The target was a FecR protein domain-containing protein from Oceanispirochaeta.

Target sequence: MKWYPRLLLIVLFISSPLNISAENLLEYLEGDVVILRDNDRLEGDFGMELEQGDIVLTQNDSLAILDLEGGRILKMKENSSLKLENLSHNTRLELKKGGVFSRVDHIVNGRFEIRTESVVAGVRGTEFFVAFGKTENEASDIWLCVNDGTVEVAIAGSKDSVLVNEGEGINILGGKELTPPEAYEWTKDLNWNTDPEAGNVRDELDLLDAYSDSRNRNFF

Starting minibinder sequence: QRRRKERKERLRREEEIIRELFRRLYKKYRILYRQYRIFKREANRNGDPNEESEEILEEFEDILDEFQEESKRLRKKLREIREKMRKREEE

In silico complex, binder last:
Amino acid sequence: MKWYPRLLLIVLFISSPLNISAENLLEYLEGDVVILRDNDRLEGDFGMELEQGDIVLTQNDSLAILDLEGGRILKMKENSSLKLENLSHNTRLELKKGGVFSRVDHIVNGRFEIRTESVVAGVRGTEFFVAFGKTENEASDIWLCVNDGTVEVAIAGSKDSVLVNEGEGINILGGKELTPPEAYEWTKDLNWNTDPEAGNVRDELDLLDAYSDSRNRNFF
Amino acid sequence: QRRRKERKERLRREEEIIRELFRRLYKKYRILYRQYRIFKREANRNGDPNEESEEILEEFEDILDEFQEESKRLRKKLREIREKMRKREEE
Repeated sequence: MKWYPRLLLIVLFISSPLNISAENLLEYLEGDVVILRDNDRLEGDFGMELEQGDIVLTQNDSLAILDLEGGRILKMKENSSLKLENLSHNTRLELKKGGVFSRVDHIVNGRFEIRTESVVAGVRGTEFFVAFGKTENEASDIWLCVNDGTVEVAIAGSKDSVLVNEGEGINILGGKELTPPEAYEWTKDLNWNTDPEAGNVRDELDLLDAYSDSRNRNFF
Repeated sequence: QRRRKERKERLRREEEIIRELFRRLYKKYRILYRQYRIFKREANRNGDPNEESEEILEEFEDILDEFQEESKRLRKKLREIREKMRKREEE
């Protein structure tokens, strides 16, 4: 590292409020993260600015933490794909596969939504997890659970919605039917930490193993 | 089989060391980046920054670039360790 004596002195004496700016950043990563932008394939790194229309991909044994507009924090599990459809006050994201933890501060004007294929989760001031994958028979397998607050879950094009409250989860197999929210044991093993300075941010839960217990409990 | 298990364990320990170095690099980068943005906002408050402020901004940017270069180096090392572990699993 080169010697920067002037900068070292300045960094020690700078004191300001923590209101930096409304940027969209790849805040942190482990492993390999790729950003697809306008037919370009960019190698992700911390501090990289994210743009509307970007697709963020996490490879195997990887994770990404996104900070959208200073307080909408997303932690992507490995083997996940998240499209940043709209990064305005009306934030819309599409989880194309994998899993994402979301920590969304109170939103005064606007809406925060994560969509998976046919399912939309809308929030105001929540902490929740969404996973989307395919079964061996290519059927959609969508799970959501809430750690703090309440999430409204709906199927696109349907008038029906359900509220998933703190401590509850929901499974939407086949992407078609909203089930009643329940308290699932697998949700207790999730690592909700999104702050690398506060501790380990890796979530080790194997979603296939966690879900199999819940899906089989109504069969003898 | 014992020697294979010991080499695999050594690679896992090396991986964890590099991951910890990466997390420490990120923590320092985040602090510096935050100070850079604060300073940049202040320097641009009334239009173009003066020459002294421009020099300080360039120093911030040089150091941030060094952090990015080290980040790339550490991530390359992690990819190499993962490839070595993959080859040993195939043996």

Nothing was tested at the bench, so all structures and effects on binding here are a model's predictions.

The first variant changed binder glutamate 15 to tyrosine and arginine 75 to leucine. It was predicted to be very harmful relative to the template, the best design so far. No reliable pose emerged. Arg75 had touched target Leu29 and formed salt bridges with Glu43 and Asp45, which leucine cannot do. That loss may have outweighed removing Glu15 from beside the like-charged target Asp61.

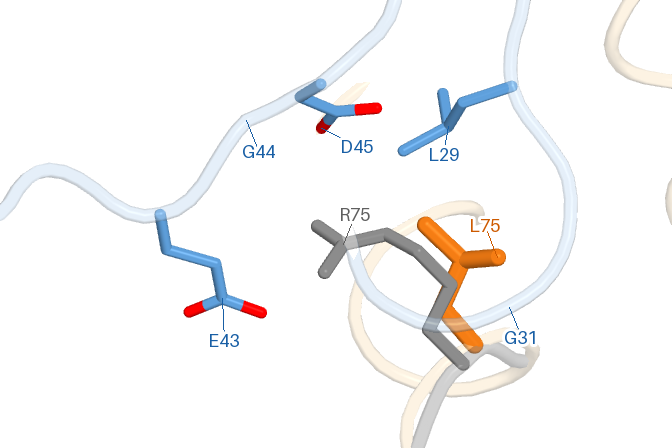
Arginine 75 to leucine, overlaid on the template's pose near target Leu29, Glu43 and Asp45, with the old side chain gray, the new one orange and target residues blue. Throughout, dashed lines are the polar contacts of just the one model drawn; the text goes by what most predictions agree on, which may be fewer bonds.

Leucine 25 to aspartate, arginine 34 to lysine, arginine 37 to glutamate and glutamine 68 to methionine were together predicted to be severely harmful. The binder could not be placed with confidence. Leu25 had rested on target Phe46, Arg34 on Leu18 and Ile20, and Arg37 had paired with Glu23, while Gln68 hydrogen-bonded to the Phe46 backbone. New acids beside an aromatic ring and a glutamate were plausible causes.

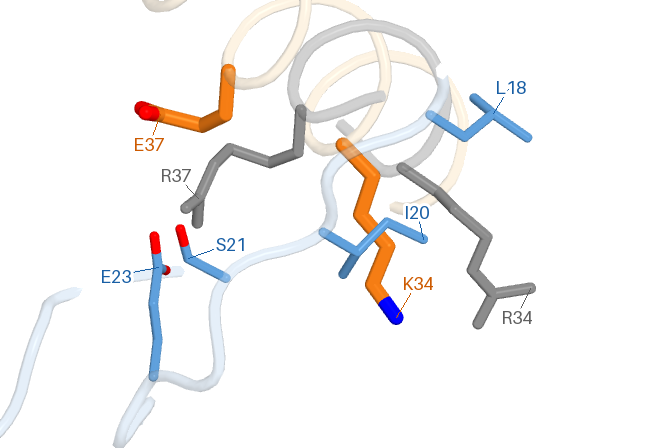
Arginine 37 to glutamate and arginine 34 to lysine, with target Leu18, Ile20 and Glu23.

Another variant combined arginine 19 to glutamate, arginine 41 to methionine, glutamate 66 to aspartate and serine 71 to glutamine. The prediction was strongly harmful, again with no dependable pose. The original residues had made, respectively, a salt bridge to target Asp61 and hydrogen bonds to the Asn19 backbone, Tyr4 and Asp45. Glutamine may also have been too bulky beside target Phe46.

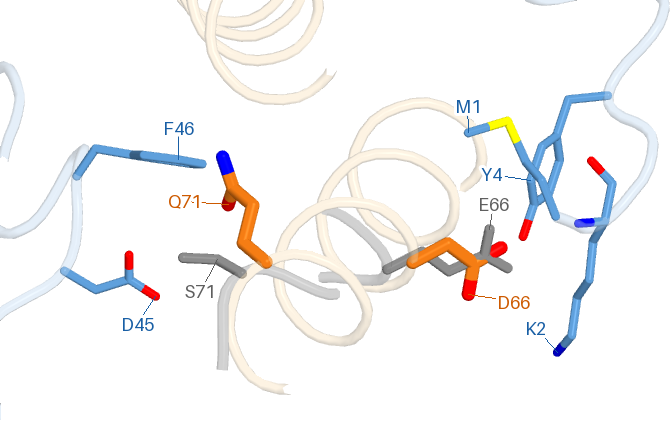
Glutamate 66 to aspartate and serine 71 to glutamine, overlaid on the template's pose near target Tyr4, Asp45 and Phe46.

Tyrosine 29 to phenylalanine, in the first helix, was predicted to be helpful and entered the template. Both rings lay against target Phe46 and Gly47. The hydroxyl had shown no hydrogen bond to the target, so removing it may have spared the cost of shielding a polar group from water.

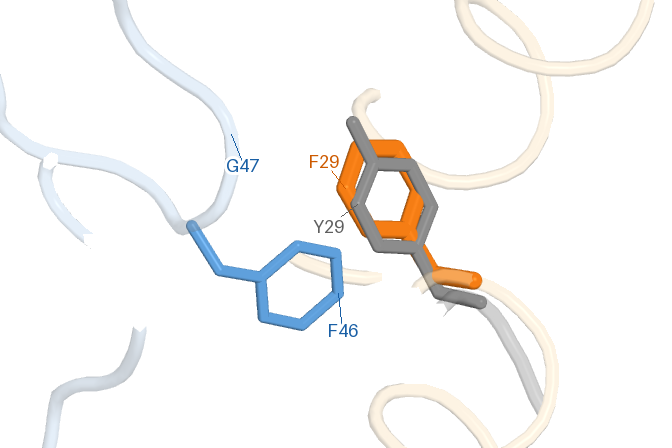
Tyrosine 29 to phenylalanine, with target Phe46 and Gly47.

Pairing lysine 76 to alanine with arginine 82 to lysine, both in the second helix, was predicted to be helpful, and both were kept. Position 76 had no lasting target contact either way. Lys82 preserved a salt bridge to target Asp61 without the old closeness to the positive Arg202, possibly easing repulsion, though alanine's preference for helices could also have contributed.

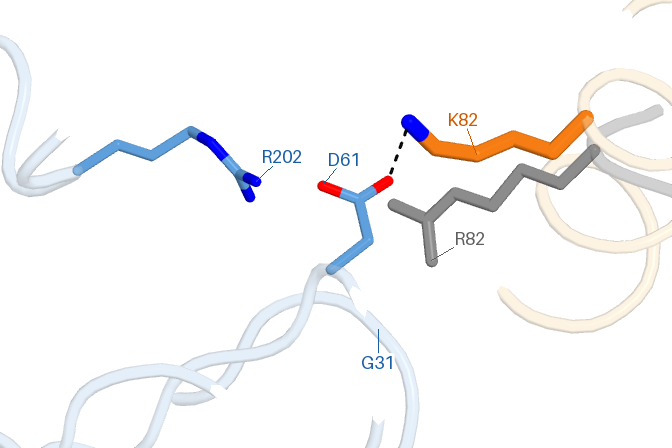
Arginine 82 to lysine, with target Asp61 and Arg202.

Leucine 32 to threonine, glutamate 66 to alanine, glutamine 68 to arginine and lysine 82 to tyrosine were jointly predicted to be harmful and were discarded. Positions 32 and 66 lost faint contacts with target Leu7 and Lys2, while Arg68 kept glutamine's partners. Tyr82 touched target Asp61 but could not form a salt bridge, perhaps the costliest difference.

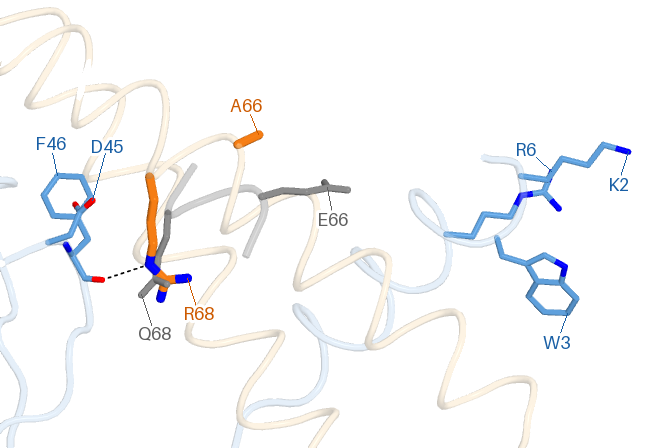
Glutamine 68 to arginine and glutamate 66 to alanine, with target Lys2, Asp45 and Phe46.

Lysine 27 to alanine with glutamate 70 to lysine was predicted to be harmless, but no improvement, so the template stood. Ala27 only grazed target Glu197, where lysine had packed, and position 70 stayed clear of the target. The Glu197 contact appeared to matter little.

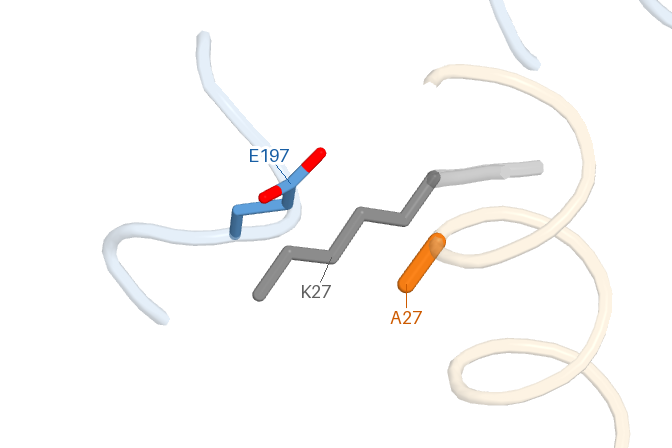
Lysine 27 to alanine, with target Glu197.

For arginine 23 to glutamine with glutamine 68 to arginine, the predicted effect was helpful, and this variant became the template. Arg23 had only brushed target Tyr28, whereas Gln23 packed against it and made a hydrogen bond. Arg68 retained the contact with target Asp45 and the bond to the Phe46 backbone, adding a positive charge near an acid. Either mutation could have supplied the gain.

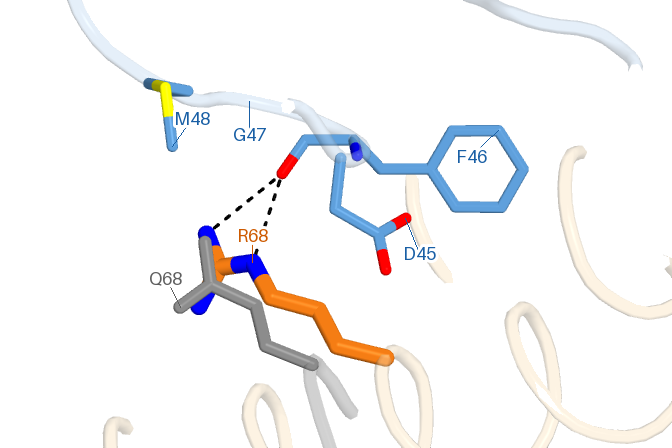
Glutamine 68 to arginine, with target Asp45 and Phe46.

Glutamate 55 to aspartate plus lysine 82 to tyrosine was predicted to be harmful and was dropped. Asp55 kept the salt bridge to target Arg6. Tyr82 touched target Asp61, as lysine had, and also Arg202, but offered the acid no countercharge. Elsewhere, binder Phe29, Tyr33 and Ser71 each lost a contact. Tyr82 had now appeared in two setbacks, though never alone.

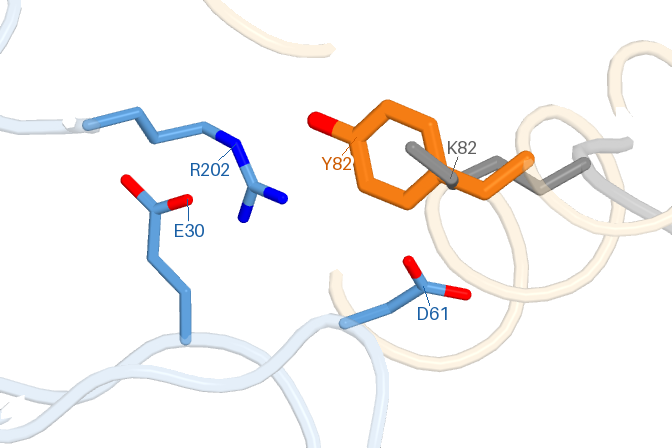
Lysine 82 to tyrosine, with target Asp61 and Arg202.

A variant carrying arginine 19 to histidine, phenylalanine 22 to tyrosine, phenylalanine 60 to tyrosine and serine 71 to alanine was predicted to be helpful, and all four were carried forward. His19 replaced a salt bridge to target Glu30 with a hydrogen bond and avoided the like charge of Arg202. Tyr22 stayed against target Tyr28, Leu29 and Phe46 and added a hydrogen bond to the Leu29 backbone. Tyr60 remained on target Leu7, and Ala71 on Phe46, without serine's bond to Asp45. The new backbone bond and reduced repulsion were plausible, unseparated explanations.

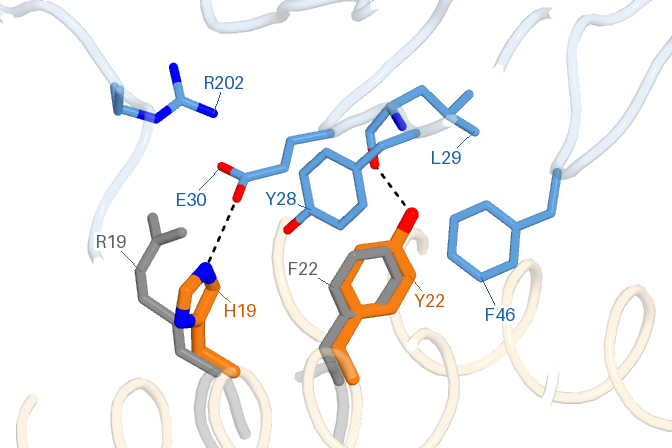
Phenylalanine 22 to tyrosine and arginine 19 to histidine, with target Tyr28, Leu29, Glu30, Phe46 and Arg202.

Isoleucine 56 to leucine, glutamate 59 to tyrosine, glutamate 66 to arginine and alanine 71 to serine came out as harmless in the prediction, without displacing the template. Leu56 moved from target Arg6 and Ile10 to Leu7, and Tyr59 lay on Tyr4 and Leu7. Salt bridges to Arg6 and the bond from position 66 to Tyr4 disappeared, while Ser71 regained Asp45. The target's N-terminal region seemed to accept varied contacts.

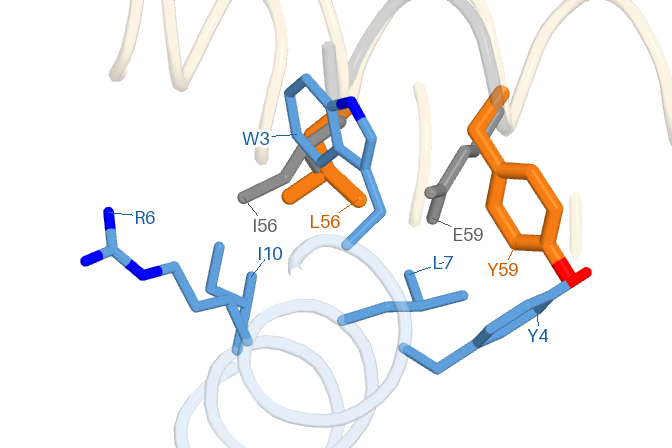
Glutamate 59 to tyrosine and isoleucine 56 to leucine, with target Tyr4, Arg6, Leu7 and Ile10.

Together, arginine 30 to histidine, tyrosine 33 to leucine, aspartate 62 to methionine and arginine 75 to valine were predicted to be highly harmful and were rejected. His30 touched target Glu27 but lacked arginine's salt bridges to Glu27, Asp195 and Glu197. Leu33 scarcely reached target Leu25, where tyrosine had packed, and Met62 stayed on Tyr4. Val75 lost both Leu29 and Asp45, making this the second large decline to involve replacing Arg75.

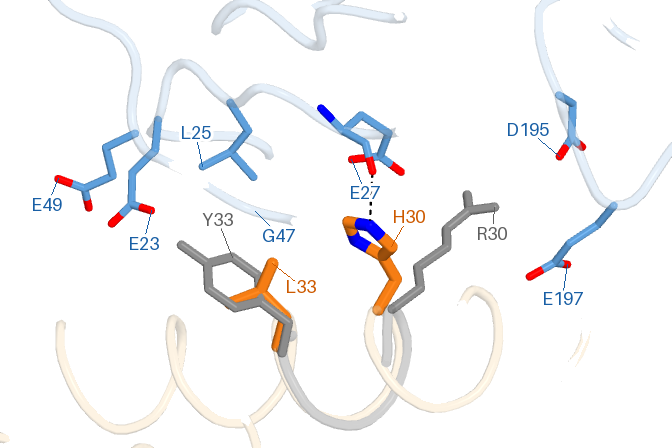
Arginine 30 to histidine and tyrosine 33 to leucine, with target Leu25, Glu27, Asp195 and Glu197.

Arginine 34 to threonine with serine 53 to asparagine was predicted to be harmless and left the template unchanged. The shorter Thr34 made only glancing contact with target Ile20, and position 53 had no stable partner before or after. Close packing from position 34 was apparently optional.

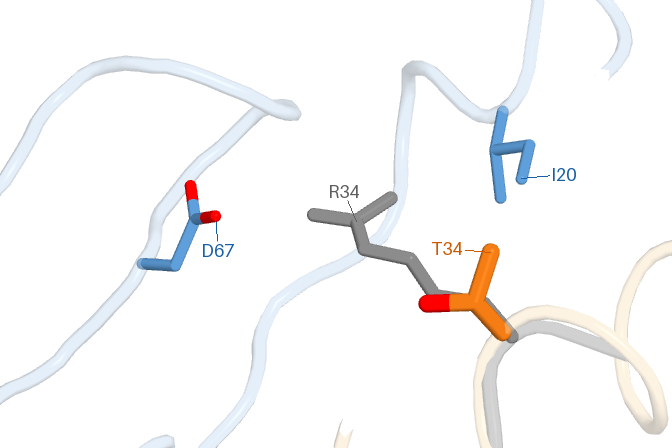
Arginine 34 to threonine, with target Ile20.

The combination of arginine 30 to glycine, glutamate 55 to aspartate, aspartate 62 to glutamate and arginine 79 to asparagine was predicted to be harmless, and was not adopted. Positions 30 and 55 lost all their salt bridges, Glu62 barely met target Tyr4, and Asn79 held Asp32 by a hydrogen bond instead of a salt bridge. Binder Lys72 gained one with target Glu43, but the contacts did not readily explain such tolerance.

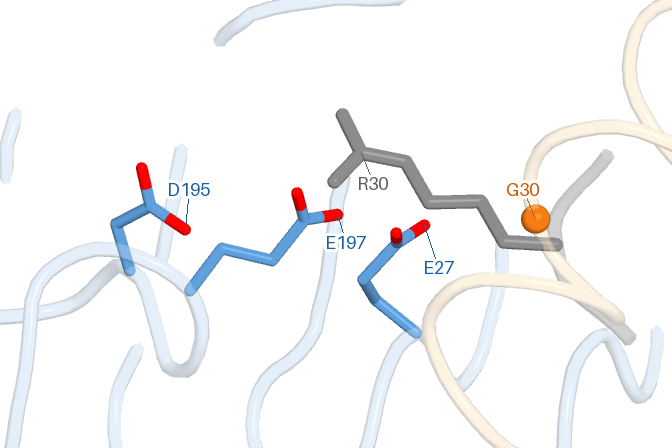
Arginine 30 to glycine, with target Glu27, Asp195 and Glu197.

On its own, arginine 30 to histidine was predicted to be harmless, and the template was retained. One hydrogen bond to target Glu27 replaced the salt bridges, which may have gained little over interactions with water. The earlier large decline involving His30 therefore probably arose from its companions, most plausibly Leu33 or Val75.

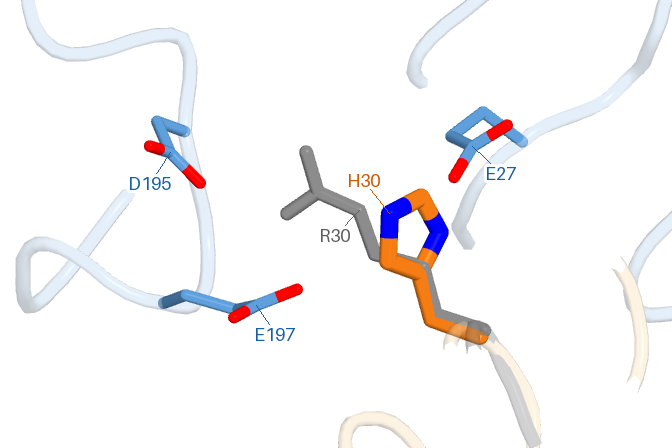
Arginine 30 to histidine, with target Glu27, Asp195 and Glu197.

The best design carried His19, Tyr22, Gln23, Phe29, Tyr60, Arg68, Ala71, Ala76 and Lys82. It had a confidently modelled interface and was predicted to be far better than the start.

Final sequence: QRRRKERKERLRREEEIIHELYQRLYKKFRILYRQYRIFKREANRNGDPNEESEEILEEYEDILDEFREEAKRLRAKLREIKEKMRKREEE

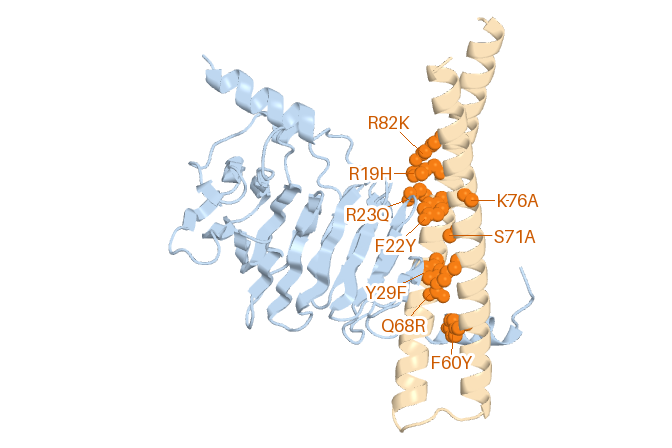
The final complex, with the target pale blue, the binder pale orange and side chains that differ from the start as orange spheres.

Overall, the predictions favored aromatic binder residues at 22, 26 and 29 around target Phe46, with a small residue at 71, although Tyr26 was never varied. Hydrogen bonds from His19, Tyr22 and Gln23 to target Glu30, Leu29 and Tyr28 accompanied gains. Arg68 and Arg75 beside target Asp45, and Lys82 near Asp61, supplied suitable charges, though Lys82 again lay near Arg202 in the final model. Positions 27, 30 and 34 and the contacts with the target's N-terminal region were forgiving. Mutations to avoid, each seen only in combination, were aliphatic residues at 75, tyrosine at 82, leucine at 33 and acids at 19, 25 or 37.